The binder covers a patch of the SbsA Ig-like domain-containing protein formed by an exposed strand edge, the loops beside it and a short helix. Hydrophobic side chains sit among polar and charged ones on this surface.

Target sequence: MLLGHGPTVLSFDVVPTAPGYQVRVKFDADLRPETVTTDTIKVRDSDGKLVISQIAFDPDNHTATLTLTLRPGSTYQLVVTTGVTDVNGVTMADEYHASLVISG

Starting minibinder, 80 residues: MPKFSIEFDSKNRTFRVYTEDGDLFFKATFKSLKIKREGDDLDIIFFGFKKGAPPKSIFLKKEEAKKFLKGLEKFLEENQ

The predicted pose of the binder on its target:
């Protein structure tokens, strides 16, 4: 890496759980844990409204696990904001956006 | 109509949120917390006692946020 480009999202998956769903977001770098929160990683419903959620971060696996009560058969939007920051203080270059299609 | 219930355990400095069905949704034992307003909703970050441990965070919608604020007030009164 010749120039720091900040962390990026490698992948995510959606797993049904009790009590709802987990969205596991994996990053390509070591992150500052205090920047991996519900303030920086958001989920919106089809009306654009933020969904109640909570986040736990596993720094060893570079994984943020969101827990939410999502409706089967619905589509949501995951947004990882540029507030997410690696251990060197470099933020994400661009917001990451993905559709969460919850099977019915 | 609130879907979640809120519990402050003042003795153990522990905050819990349960779903309507009684399932544990969120649990944090905390030394301090940071609250940020998002319209009528709240982003809350809980910092624990373990040095170096990642904080835990929860986003609460208006009705649950109101319950949180009432619980926090009582918690503060009990922890003089």
């Amino acid at each position: 890496m010749l120039l720091g480009h900040g962390p990026t999202v490698l992948s995510f998956d959606v797993v049904p759980t009790a009590p709802g769903y987990q969205v596991r977001v994996k990053f390509d770098a070591d992150l500052r844990p205090e920047t991996v929160t519900t303030d920086t990683i958001k989920v919106r419903d089809s009306d654009g409204k933020l969904v109640i959620s909570q986040i736990a971060f596993d720094p060893d696996n570079h994984t943020a696990t969101l827990t939410l009560t999502l409706r089967p058969g619905s589509t949501y939007q995951l947004v990882v904001t540029t507030g997410v920051t690696d251990v060197n203080g470099v933020t994400m270059a661009d917001e990451y956006h993905a559709s969460l299609v919850i099977s019915g | 109509m609130p879907k979640f219930s809120i519990e402050f355990d003042s003795k153990n400095r522990t905050f819990r949120v349960y779903t309507e069905d009684g399932d544990l949704f969120f649990k944090a034992t905390f030394k301090s917390l940071k609250i940020k307003r998002e319209g009528d909703d709240l982003d809350i970050i809980f910092f624990g006692f373990k040095k170096g441990a990642p904080p835990k965070s929860i986003f609460l919608k208006k009705e649950e946020a109101k319950k949180f604020l009432k619980g926090l007030e009582k918690f503060l009164e009990e922890n003089q």

All structures and outcomes here come from computation, and none has been measured.

At the start, binder strand 5 pairs its backbone with target S53 and I55, while strands 3 and 4 and several loops reach the surrounding surface. Each candidate mutates the current lead, initially the starting design, and is compared with it. Mutations always refer to the binder.

What do K36N in strand 3 and S57W in strand 5 do together?

Prediction: They are predicted to weaken binding greatly, and no reliable pose remains. Binder K36 forms a salt bridge with target D39, which neutral asparagine cannot keep. Binder S57 fits against target T37 and T38, where tryptophan may be too bulky.

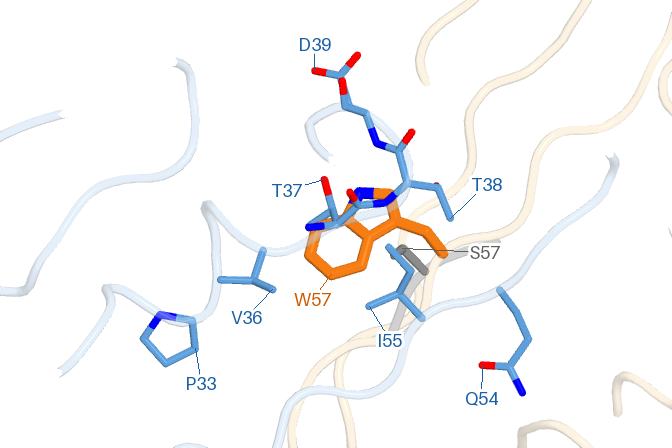
S57W is overlaid on the earlier pose near target T37, T38 and I55, with the old side chain gray, the new one orange and target residues blue. The close-ups each come from a single predicted structure, whose polar contacts are dashed; the text goes by what most predictions agree on, which may be fewer bonds.

How does a candidate with F4I in a loop and I58T in strand 5 fare?

Prediction: The predicted effect is strongly negative, leaving the binder's placement uncertain. In the current lead, F4 rests on target I52 and T69, and I58 on target Q54. Both mutations reduce hydrophobic surface, so either could be responsible.

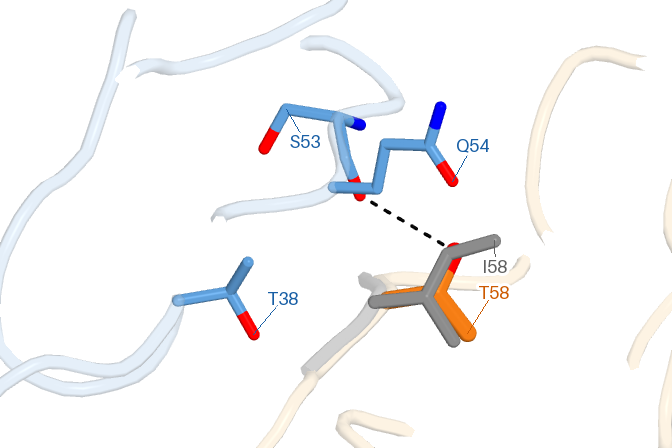
I58T is shown with target T38, S53 and Q54.

What follows from D23L in a loop and D43N in strand 4?

Prediction: Predicted affinity falls sharply, with no dependable complex. Binder D23 touches target P19, while binder D43 hydrogen-bonds to target T38 and D39 and forms a salt bridge with K42. Asparagine would relieve repulsion from target D39 but sacrifice that bridge, possibly a poor exchange.

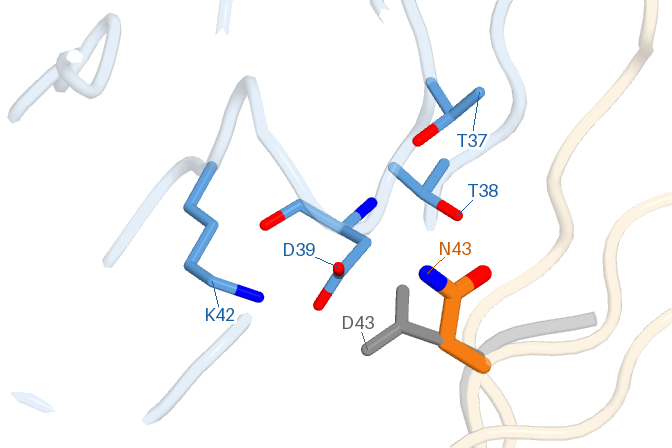
D43N is overlaid on the earlier pose beside target T38, D39 and K42.

What happens with E38Y in strand 3 and F59T in strand 5?

Prediction: The pair is computed to be highly unfavorable, and its contacts are unresolved. Removing binder E38's charge near target D39 might seem helpful. However, binder F59 lies against target T38, L50 and V51, and threonine probably cannot fill the ring's space.

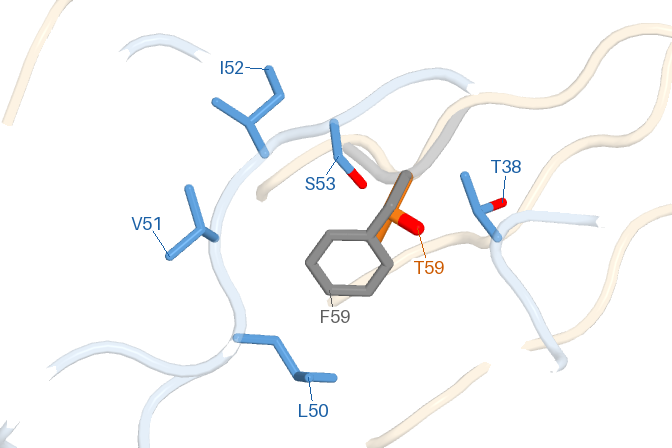
F59T is superimposed on the earlier pose near target T38, L50 and V51.

How do F25Y in strand 3 and P55A in a loop affect the design?

Prediction: They are predicted to be strongly deleterious. Binder Y25 adds hydrogen bonds to the backbone of target Q54 and T67 but loses packing against S53 and L68. Binder A55 gives up proline's contacts with target P33 and E34. Elsewhere, binder D23 leaves target P19, and binder P54 leaves target P33, suggesting that the loops loosen.

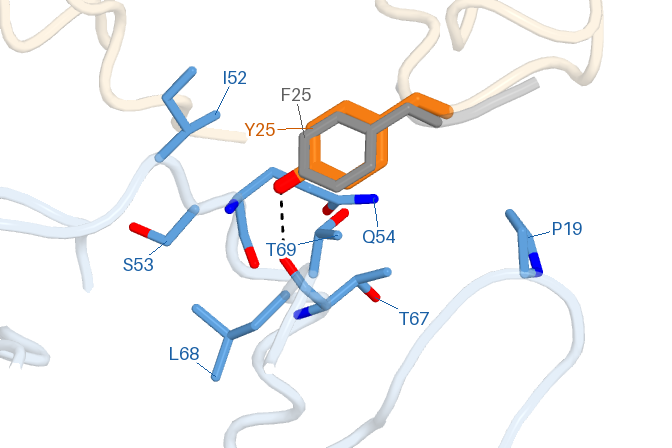
F25Y is shown among target I52, Q54, T67 and L68.

What is the effect of F26Q in strand 3 with F59Y?

Prediction: Predicted affinity falls steeply, and the binder cannot be placed reliably. Glutamine removes the ring that binder F26 lays against target Q54. Tyrosine keeps a ring at binder position 59 but may bury a hydroxyl near nonpolar target L50 and V51. Neither effect is isolated.

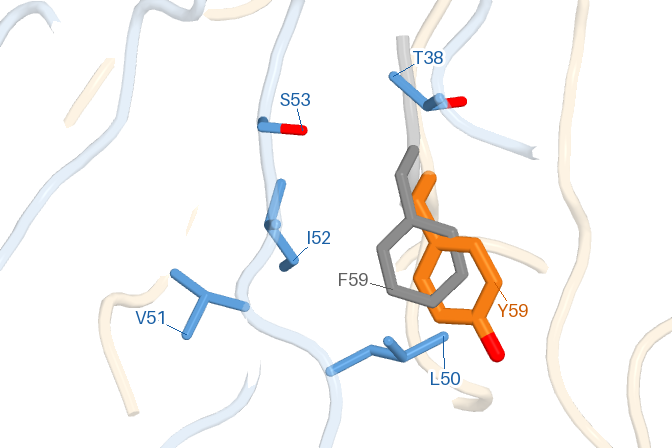
F59Y appears beside target T38, L50 and V51.

What if the candidate carries F25S and I58N?

Prediction: The predicted effect is very negative, without a trustworthy pose. Binder F25 spans target I52, S53, Q54, T67 and L68, and binder I58 also meets Q54. Polar replacements probably strip away much of this packing.

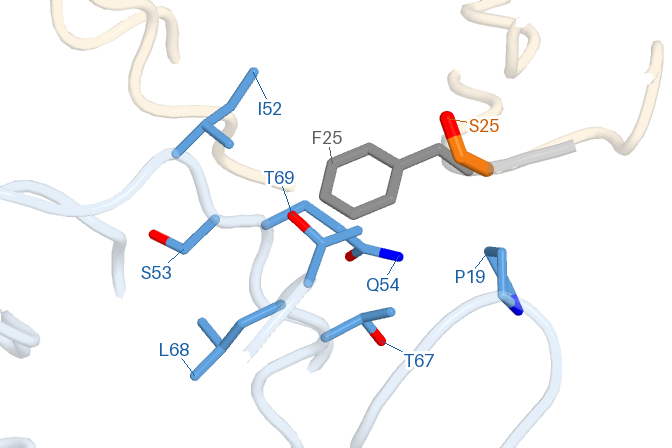
F25S is overlaid on the earlier pose near target I52, Q54 and T67.

What comes of K61P in the loop after strand 5 and L72Y in helix 1?

Prediction: The pair is predicted to be beneficial, and both mutations enter the current lead. Binder P61 stays against target I52 but loses lysine's hydrogen bond to the L50 backbone. Binder E38 and S57 also stop packing against target L50 and T38, respectively. Position 72 has no lasting target contact either way. The contacts do not explain the gain, though proline might stiffen the loop.

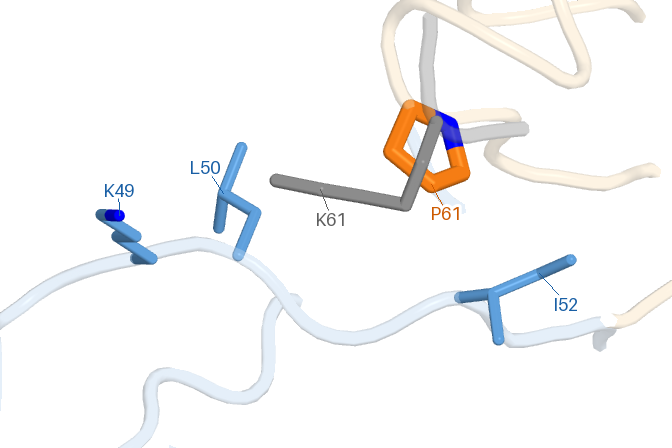
K61P is shown with target K49, L50 and I52.

How do the loop mutations F4E and D23N perform?

Prediction: They are computed to be very unfavorable. Binder positions 4 and 23 still touch target I52 and P19, respectively, so the cause may lie in chemistry: charged glutamate is a poorer partner for isoleucine than phenylalanine is. D23N could also contribute.

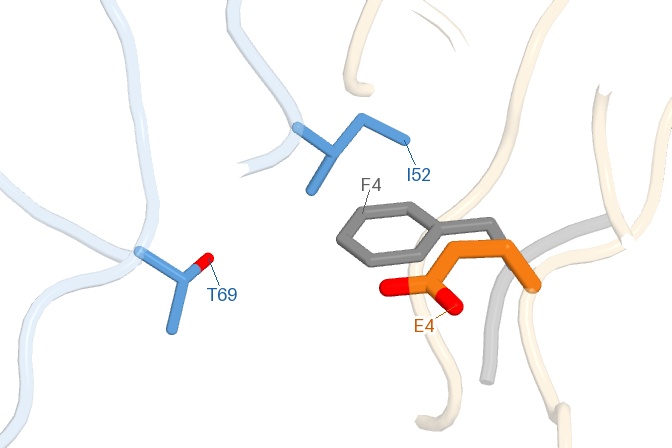
F4E appears next to target I52 and T69.

What does pairing D23E with F25Y do?

Prediction: This candidate is predicted to be neutral, so the current lead stays. Binder E23 keeps the contact with target P19, while binder Y25 loses target L68 and gains hydrogen bonds to the Q54 and T67 backbone. Tyrosine can apparently fit here, which casts suspicion on P55A in the earlier pairing, although the backgrounds differ.

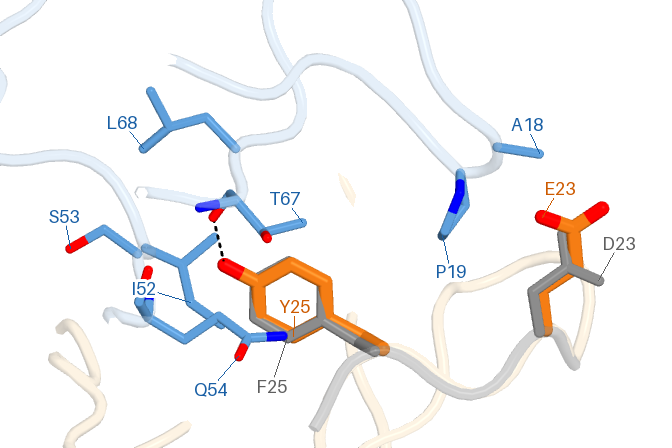
F25Y and D23E are shown with target P19, I52, Q54 and T67.

How does the design respond to F26Y and I58L?

Prediction: These mutations are predicted to weaken binding substantially. Both positions still meet target Q54, and binder S57 regains packing against target T38. However, binder P54 loses target P59, and binder P55 loses target P33 and E34. Even conservative changes around Q54 may shift that binder loop.

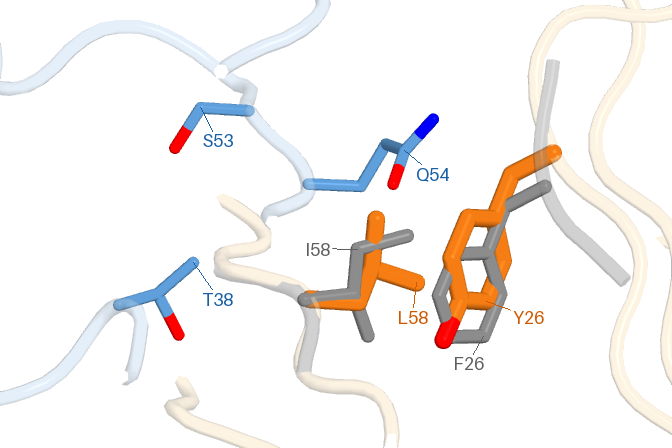
I58L and F26Y appear near target T38, S53 and Q54.

What results from D43E and I45V, both in strand 4?

Prediction: The predicted effect is strongly negative, and the binder adopts a different pose. Binder E43 loses aspartate's links to target T38, D39 and K42, while binder V45 loses isoleucine's contact with target T37. Since charge is preserved, side-chain length may matter at either position.

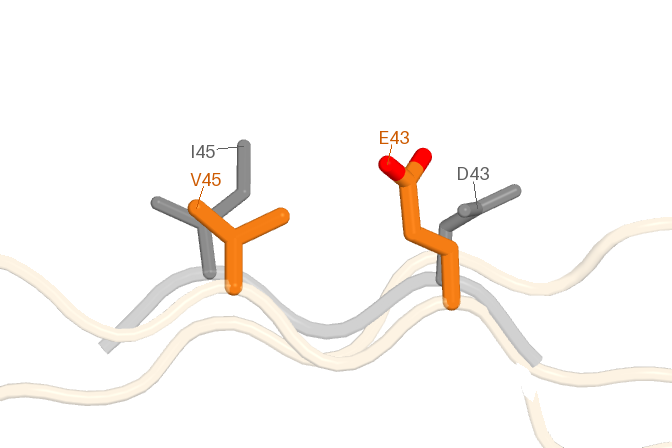
D43E and I45V are shown with the old binder overlaid on the new pose and no target residue near enough to draw.

Where do P55E and I58F leave the design?

Prediction: They are predicted to be severely deleterious, with no credible pose. Glutamate would put a negative charge near target E34, where the binder's proline sits, and phenylalanine may crowd target Q54 where isoleucine fits.

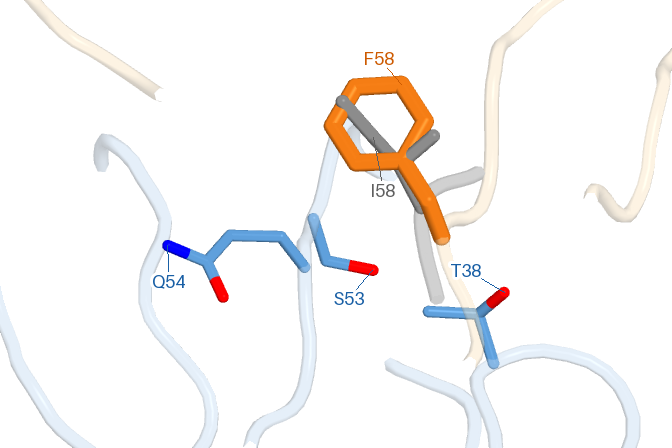
I58F is superimposed on the earlier pose beside target T38, S53 and Q54.

What happens when D23L accompanies K56Q in strand 5?

Prediction: Predicted affinity rises, and this candidate becomes the current lead. Binder L23 keeps the contact with target P19, whose nonpolar ring plausibly suits leucine. Binder position 56 only grazes target I55 before and after, while binder F4 and S57 regain packing against target T69 and T38, respectively. Neither mutation earns sole credit, but the result suggests that D43N was the liability when paired with D23L.

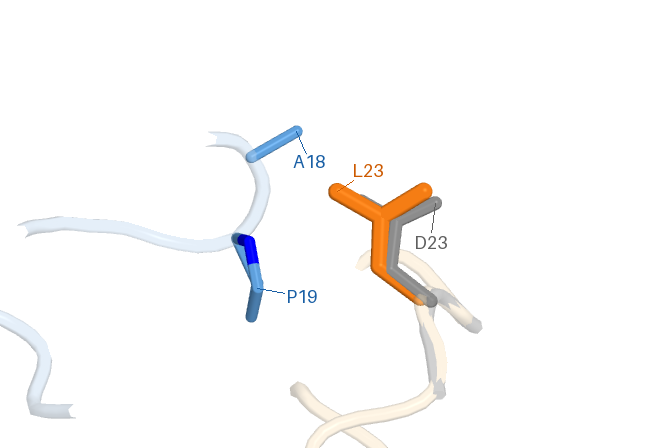
D23L is shown beside target A18 and P19.

How do L23Y and Q56W compare at those same positions?

Prediction: They are computed to be unfavorable. Binder Y23 reaches target A18 as well as P19, binder W56 still only brushes target I55, and binder P54 loses target P33. The larger rings may disturb the fit more than they add to it.

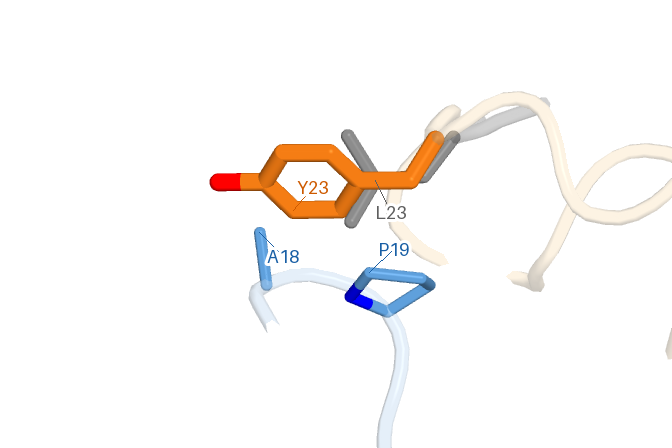
L23Y appears with target A18 and P19.

What do I6L in strand 1 and A28V in strand 3 bring?

Prediction: They are predicted to strengthen binding, and both are kept. Neither position contacts the target steadily, before or after. Yet binder F25 gains packing against target T69, and binder D43 against target T38, so adjustments within the binder may seat its interface better.

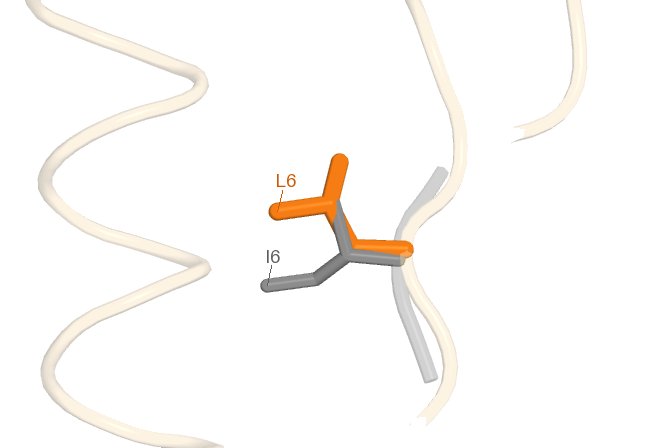
I6L is shown with no target residue close enough to draw.

That candidate is the best overall. It carries I6L, D23L, A28V, K56Q, K61P and L72Y, and its confidently modelled interface is predicted to be far more favorable than the starting one.

Final sequence: MPKFSLEFDSKNRTFRVYTEDGLLFFKVTFKSLKIKREGDDLDIIFFGFKKGAPPQSIFLPKEEAKKFLKGYEKFLEENQ

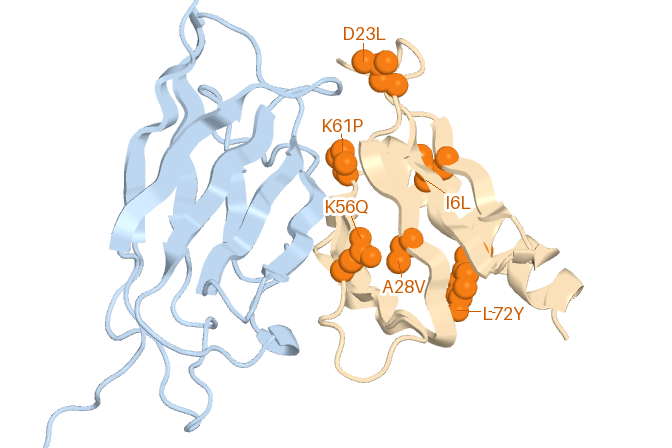
The whole final complex shows the target in pale blue, the binder in pale orange and the side chains changed from the start as orange spheres.

Against this target, the predictions favor a binder strand whose S57 and F59 pair with the backbone of target I55 and S53, surrounded by hydrophobic side chains. On the binder, these are F4 and an aromatic residue at 25 over target I52, F26 and I58 against target Q54, and F59 beside target L50 and V51. On the polar side, they favor retaining binder K36 and D43 opposite target D39 and K42, with binder I45 and a small residue at 57 against target T37. In the binder's loops, they favor P55 on the target helix, L23 at target P19 and P61 at target I52. Modest changes away from the interface may help too.

The predictions argue against charge at binder positions 4 and 55, bulk at 57, small polar residues at 25 and 59, and even conservative replacement of D43 or I58. Because the mutations come in pairs, each preference for a single position remains an inference.